# An antibody Fv against a YbaB/EbfC family protein

The starting design was an antibody Fv that sat across a mostly helical, acidic surface of its target, a YbaB/EbfC DNA-binding family protein from Actinoallomurus. All structures and outcomes here were computed, and none was checked by experiment.

Target: MGKASERQDSPVTGTAADGMVRVSFGADGLIKSVTIAPQAKRLAMGDIADAVLEALSAAQEELLRRVADGRREADQEAAQRLSRELEEINAEYLRQTAVYQQMGAEILKRMDG

Starting design: VH: QVQLQESGPGLVKPSETLSLTCTVSGFYVGLYALHWVRQAPGKGLEWLGVIRGNGNTKYNTPFTSRLTISVDTSKNQFSLKLSSVTAADTAVYYCARLYHDYLGHWGQGTLVTVSS VL: EIVLTQSPDFQSVTPKEKVTITCRASQSIDSYLHWYQQKPDQSPKLLIKHASLLSSGIPSRFSGSGSGTDFTLTINSLEAEDAATYYCQQYLDNRATFGQGTKLEIK

HC and LC mark the binder's heavy and light chains, and residues without a chain label belong to the target. Numbering runs sequentially along each chain and follows no antibody scheme.

At one end of the site, HC Tyr28 and HC Leu31 lay against Leu43 and Asp47, while HC Arg52 formed a salt bridge with Asp18 in a target loop. In the middle, HC Tyr32 and CDR-H3 met the helix carrying Glu54 and Glu61. The light chain continued along it, gathering around Arg65.

(1) The HC His100→Asn and HC Asp101→Pro candidate, set against the starting design, was a far weaker predicted binder. In CDR-H3, the histidine had touched Glu54, Ser57 and Ala58 and hydrogen-bonded to Ser57, while the aspartate had no steady contact. The candidate could not be placed reliably on the target, perhaps because proline restricted the loop's backbone.

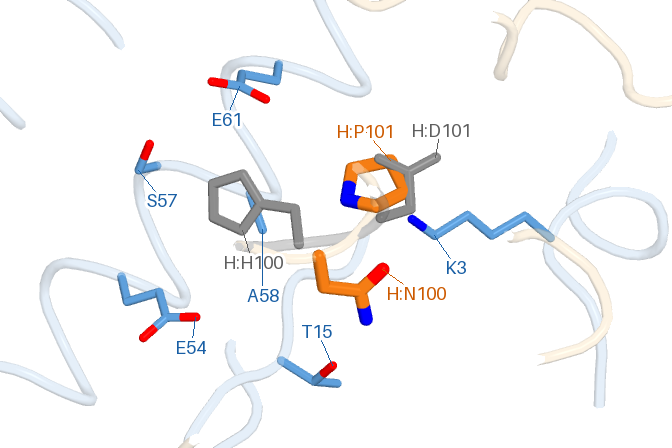
HC His100→Asn and HC Asp101→Pro are overlaid on the earlier pose near Glu54, Ser57 and Ala58, with old side chains gray, new ones orange and target residues blue. The close-ups each come from a single predicted structure, whose polar contacts are dashed; some don't hold up in repeat predictions, and the text doesn't count them.

(2) If HC Tyr28→Asn, LC Tyr32→Gln and LC Leu53→Ile were made, binding was expected to be severely compromised. The CDR-H1 tyrosine had covered Leu43 and Asp47, the CDR-L1 tyrosine had hydrogen-bonded to Glu62 and Arg65, and the CDR-L2 leucine had touched Leu64. No dependable arrangement emerged, and the loss of aromatic surface was one possible cause.

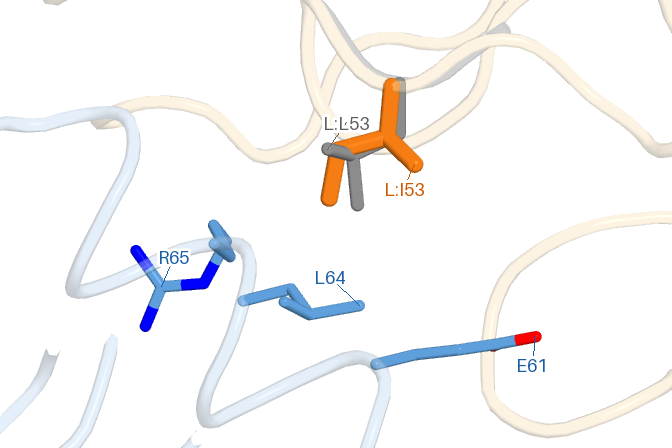
LC Leu53→Ile is shown beside target Glu61, Leu64 and Arg65.

(3) Versus the starting design, HC His100→Phe with LC Tyr32→Ser was predicted to bind far worse. Phenylalanine could not offer histidine's hydrogen bond to Ser57, and serine lacked the ring that had rested on Arg65. Either might have mattered, but the new contacts remained uncertain.

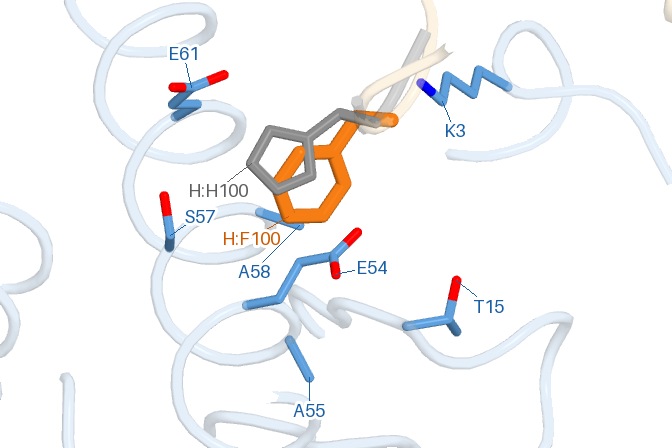
HC His100→Phe is overlaid on the earlier pose near target Glu54, Ser57 and Ala58.

(4) According to the prediction, HC Tyr32→His with LC Tyr32→Trp bound much worse than the starting design. The heavy-chain tyrosine had hydrogen-bonded to Glu54, and its light-chain counterpart to Glu62 and Arg65. Both replacements were aromatic, yet no clear binding mode appeared, suggesting that a ring alone was insufficient at one or both positions.

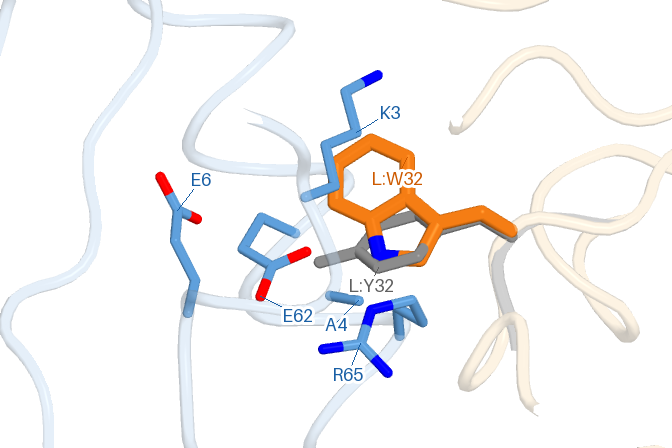
LC Tyr32→Trp is overlaid on the earlier pose near target Glu62 and Arg65.

(5) The HC Leu31→Met and HC Gly53→Ser candidate bound better, as modelled. Methionine kept leucine's contacts with Ala17, Leu43 and Asp47 and added a backbone-to-backbone hydrogen bond with Asp18. In CDR-H2, where glycine had made no steady contact, serine hydrogen-bonded to Asp18, a natural partner for a small hydroxyl group. These gains apparently outweighed HC Asn54 losing its bond to Asp18 and HC His100 leaving Ser57. Both edits were carried forward in what became the current lead.

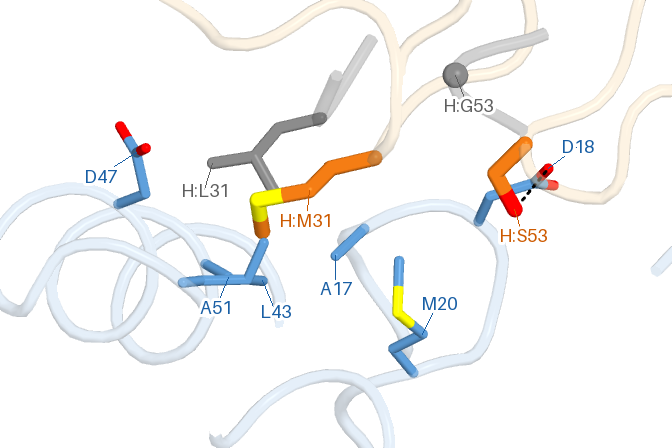
HC Leu31→Met and HC Gly53→Ser are shown with target Ala17, Asp18, Leu43 and Asp47.

(6) The LC Tyr32→Asp and LC Leu92→Lys candidate, set against the current lead, was a far weaker predicted binder. The CDR-L3 leucine had no lasting target contact, whereas the tyrosine had engaged Glu62 and Arg65. Aspartate may have been repelled by Glu62, though there was no trustworthy structure to confirm this.

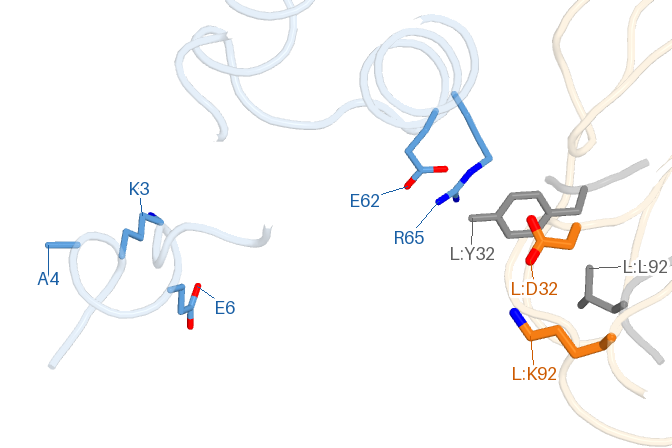
LC Tyr32→Asp and LC Leu92→Lys are shown with target Glu62 and Arg65.

(7) If HC Tyr102→Asn, LC Tyr32→Gln and LC Leu53→Ile were made, binding was expected to suffer greatly. HC Tyr102 had both rested against Glu61 and hydrogen-bonded to it, and the light-chain pair had met Glu62, Leu64 and Arg65. The shorter amides may not have reached the tyrosines' partners, but the complex was too uncertain to tell.

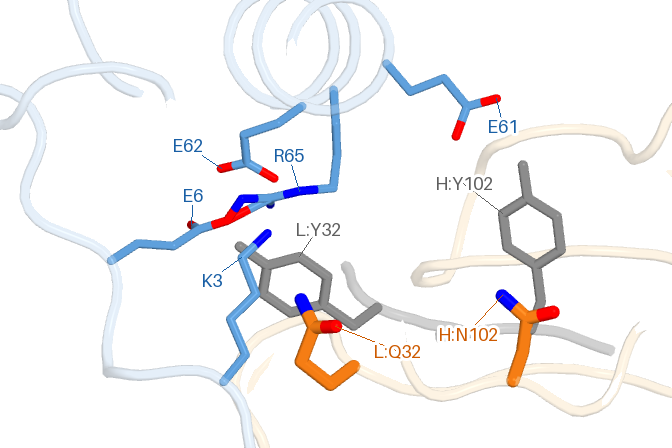
LC Tyr32→Gln and HC Tyr102→Asn are shown with target Glu61, Glu62 and Arg65.

(8) Versus the current lead, HC Gly30→Leu, HC Tyr99→Arg and HC His100→Asn together were predicted to bind better. Glycine had only grazed Met20, whereas leucine leaned on Arg42. Arginine kept tyrosine's contact with Glu54 and added a salt bridge, and asparagine traded histidine's contact with Ala58 for a hydrogen bond to Glu61. A positive charge and an amide donor plausibly suited this acidic stretch, although no edit was isolated. All three were carried forward, and the tolerance of asparagine hinted that proline had been the trouble in candidate 1.

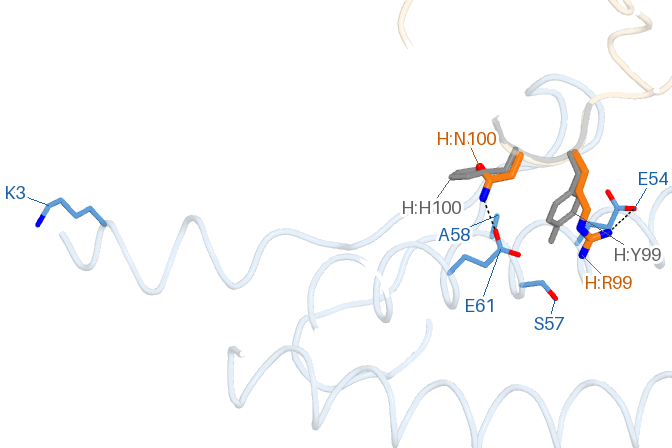
HC His100→Asn and HC Tyr99→Arg are shown with target Glu54, Ala58 and Glu61.

(9) According to the prediction, HC Met31→Leu with HC Ala33→Ser bound worse than the current lead. Leucine retained Leu43 and Asp47 and made a backbone hydrogen bond with Ala17, but lost methionine's packing against Ala17 and Ala51. Serine hydrogen-bonded to Asp18, which alanine had scarcely reached, and HC Tyr28 and HC Ser53 gained packing too. With so many gains, the contacts did not readily explain the decline.

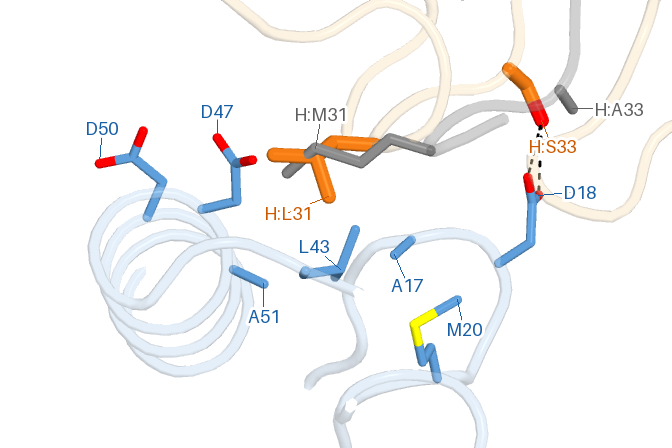
HC Met31→Leu and HC Ala33→Ser are shown with target Ala17, Asp18, Leu43 and Ala51.

(10) The LC Ser31→Glu and LC Tyr32→Gln candidate bound far worse, as modelled. Both CDR-L1 residues had held Arg65, and the serine had also hydrogen-bonded to Asp69. No convincing placement was found. Glutamate might have suited Arg65 but been repelled by Asp69, and the tyrosine ring was again missing.

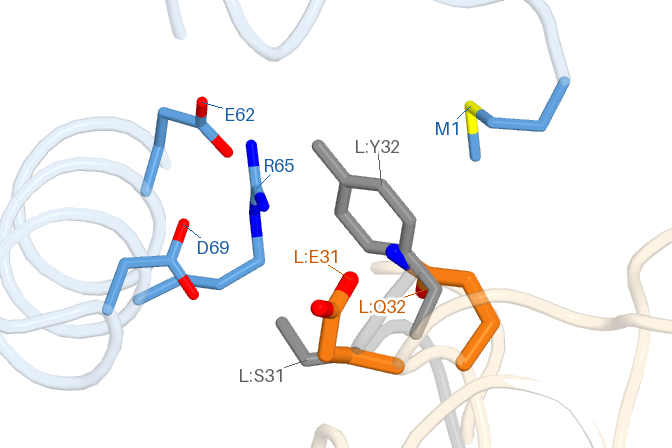
LC Ser31→Glu and LC Tyr32→Gln are shown with target Glu62, Arg65 and Asp69.

(11) The HC Asn100→Gln, HC Tyr102→Pro and LC His50→Gly candidate, set against the current lead, was a much weaker predicted binder. Both heavy-chain residues had hydrogen-bonded to Glu61, and the CDR-L2 histidine had lain against Arg65. The new geometry was unresolved, but proline and glycine could have removed packing and altered loop shape.

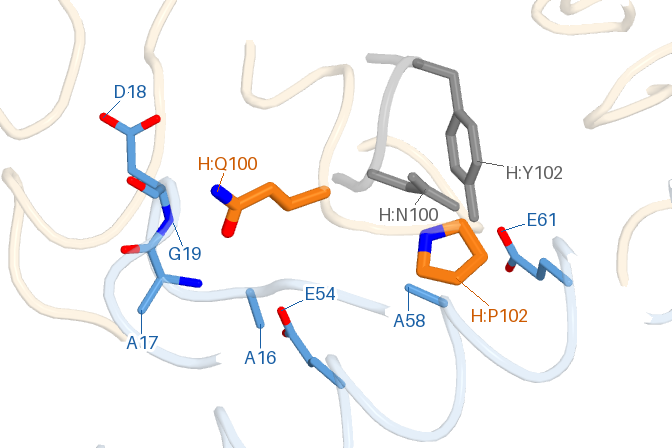
HC Asn100→Gln and HC Tyr102→Pro are overlaid on the earlier pose near target Ala58 and Glu61.

(12) If HC Ser53→Ile and HC Tyr102→Trp were made, binding was expected to be badly compromised. The original residues had hydrogen-bonded to Asp18 and Glu61, respectively. Each edit removed a hydroxyl and added bulk beside a carboxylate, possibly explaining why no reliable complex emerged.

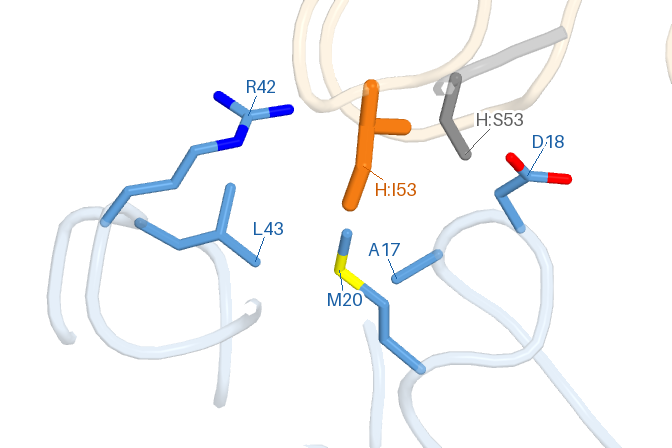
HC Ser53→Ile is shown with target Ala17, Asp18 and Arg42.

(13) Versus the current lead, HC Arg99→Tyr with LC Ser52→Phe was predicted to bind better. The restored tyrosine gave up the Glu54 salt bridge but lay against Glu54 and Ala58, hydrogen-bonding to their backbone. In CDR-L2, serine had merely brushed Ala68, whereas phenylalanine spread over Arg65, Ala68 and Asp69, plausibly covering exposed helix surface. LC Leu53 also reached Glu61, while LC Ser31 lost its bond to Asp69. Both edits were carried forward, their separate contributions unknown.

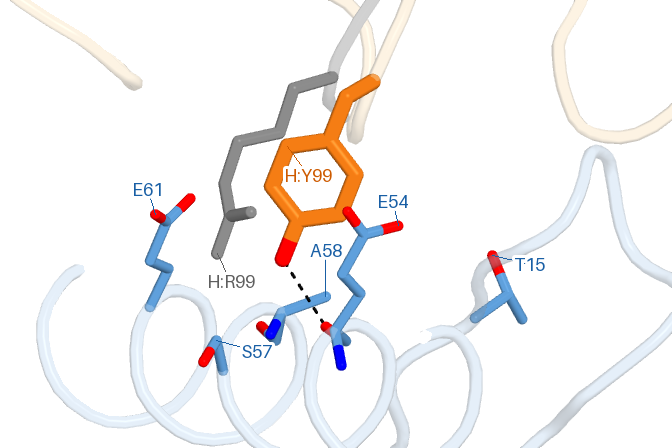
HC Arg99→Tyr is shown with target Glu54, Ala58 and Glu61.

(14) According to the prediction, HC Tyr28→Ile with HC Asp101→Gln bound about as well as the current lead. Tyrosine had rested on Leu43, while isoleucine only skimmed Leu43 and Asp47. Neither residue at HC position 101 made steady contact. Both positions seemed to allow some variation, but the edits were not kept.

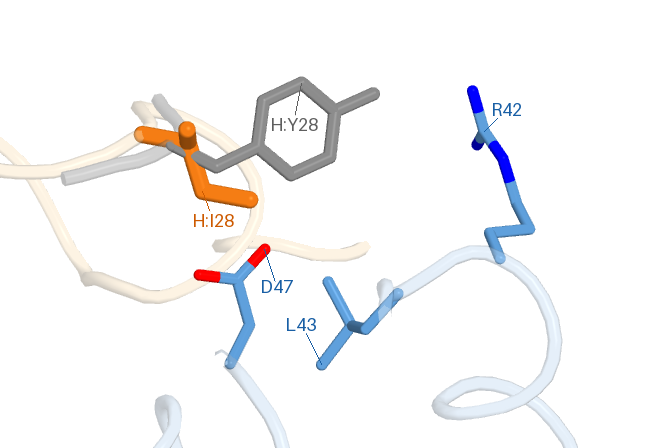
HC Tyr28→Ile is shown with target Arg42, Leu43 and Asp47.

(15) The HC Tyr99→Arg and HC Tyr102→Phe candidate bound worse, as modelled. Arginine exchanged tyrosine's packing and backbone bonds for salt bridges with Glu54 and Glu61. Phenylalanine, lacking the hydroxyl, hardly met Glu61, and HC Asn100 lost its hold on Ala58 and Glu61. Because arginine had been acceptable in candidate 8, the missing hydroxyl at HC position 102 was a reasonable but unproven suspect.

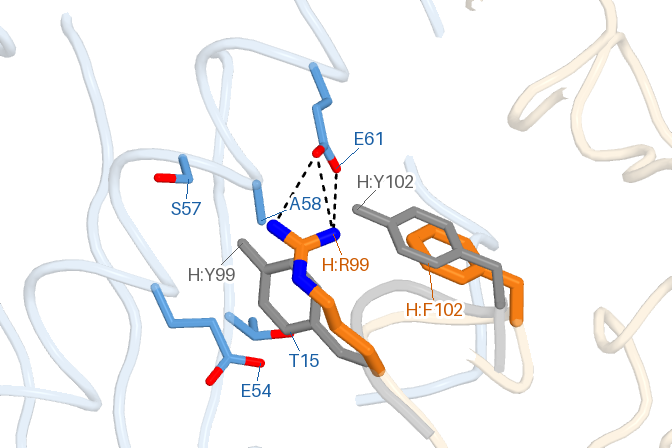
HC Tyr99→Arg and HC Tyr102→Phe are shown with target Glu54, Ala58 and Glu61.

(16) The LC Tyr32→Gln, LC Lys49→Asn and LC Leu53→Tyr candidate, set against the current lead, was a far weaker predicted binder. It removed the ring on Arg65 and the framework charge paired with Glu61, and enlarged a side chain that had touched Glu61 and Leu64. Its position on the target was uncertain, and no single edit could be blamed.

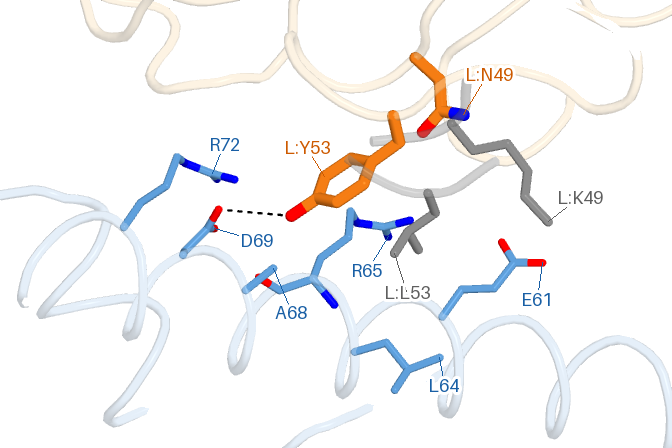
LC Leu53→Tyr and LC Lys49→Asn are shown with target Glu61, Leu64 and Arg65.

The best design overall was candidate 13, predicted to bind far better than the start, with a confidently modelled interface. It carried HC Gly30→Leu, HC Leu31→Met, HC Gly53→Ser, HC His100→Asn and LC Ser52→Phe.

Final design: VH: QVQLQESGPGLVKPSETLSLTCTVSGFYVLMYALHWVRQAPGKGLEWLGVIRSNGNTKYNTPFTSRLTISVDTSKNQFSLKLSSVTAADTAVYYCARLYNDYLGHWGQGTLVTVSS VL: EIVLTQSPDFQSVTPKEKVTITCRASQSIDSYLHWYQQKPDQSPKLLIKHAFLLSSGIPSRFSGSGSGTDFTLTINSLEAEDAATYYCQQYLDNRATFGQGTKLEIK

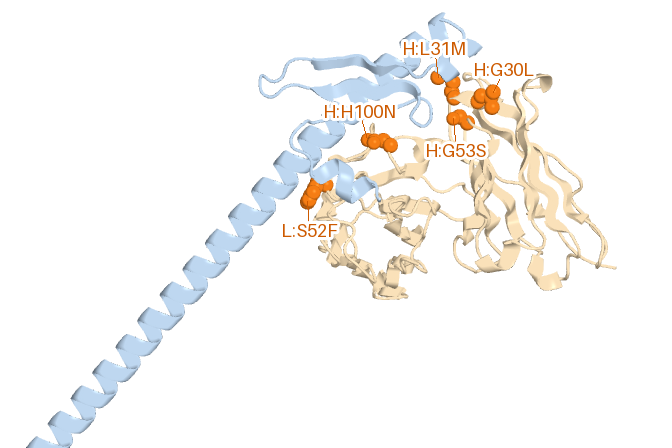
The final complex is shown with the target pale blue, the binder pale orange and side chains that differ from the start as orange spheres.

So what did this target want? The predictions favored hydrogen-bond donors and positive charges facing its acids: HC Arg52 and a small HC Ser53 at Asp18, HC Tyr32 at Glu54, and HC Asn100, HC Tyr102 and LC Lys49 around Glu61. At HC position 99, both arginine and tyrosine appeared in improved candidates, with tyrosine in the best. The predictions also favored nonpolar packing at both ends, from HC Leu30 and HC Met31 near Arg42 and Leu43 to LC Phe52 over Arg65 and Ala68.

They argued against proline in CDR-H3, and against replacing LC Tyr32, which held Glu62 and Arg65, or HC Tyr102. Every candidate that did so fared worse, though always with other edits alongside. At those two positions, the favored side chain offered both a ring for packing and a hydroxyl for hydrogen bonding.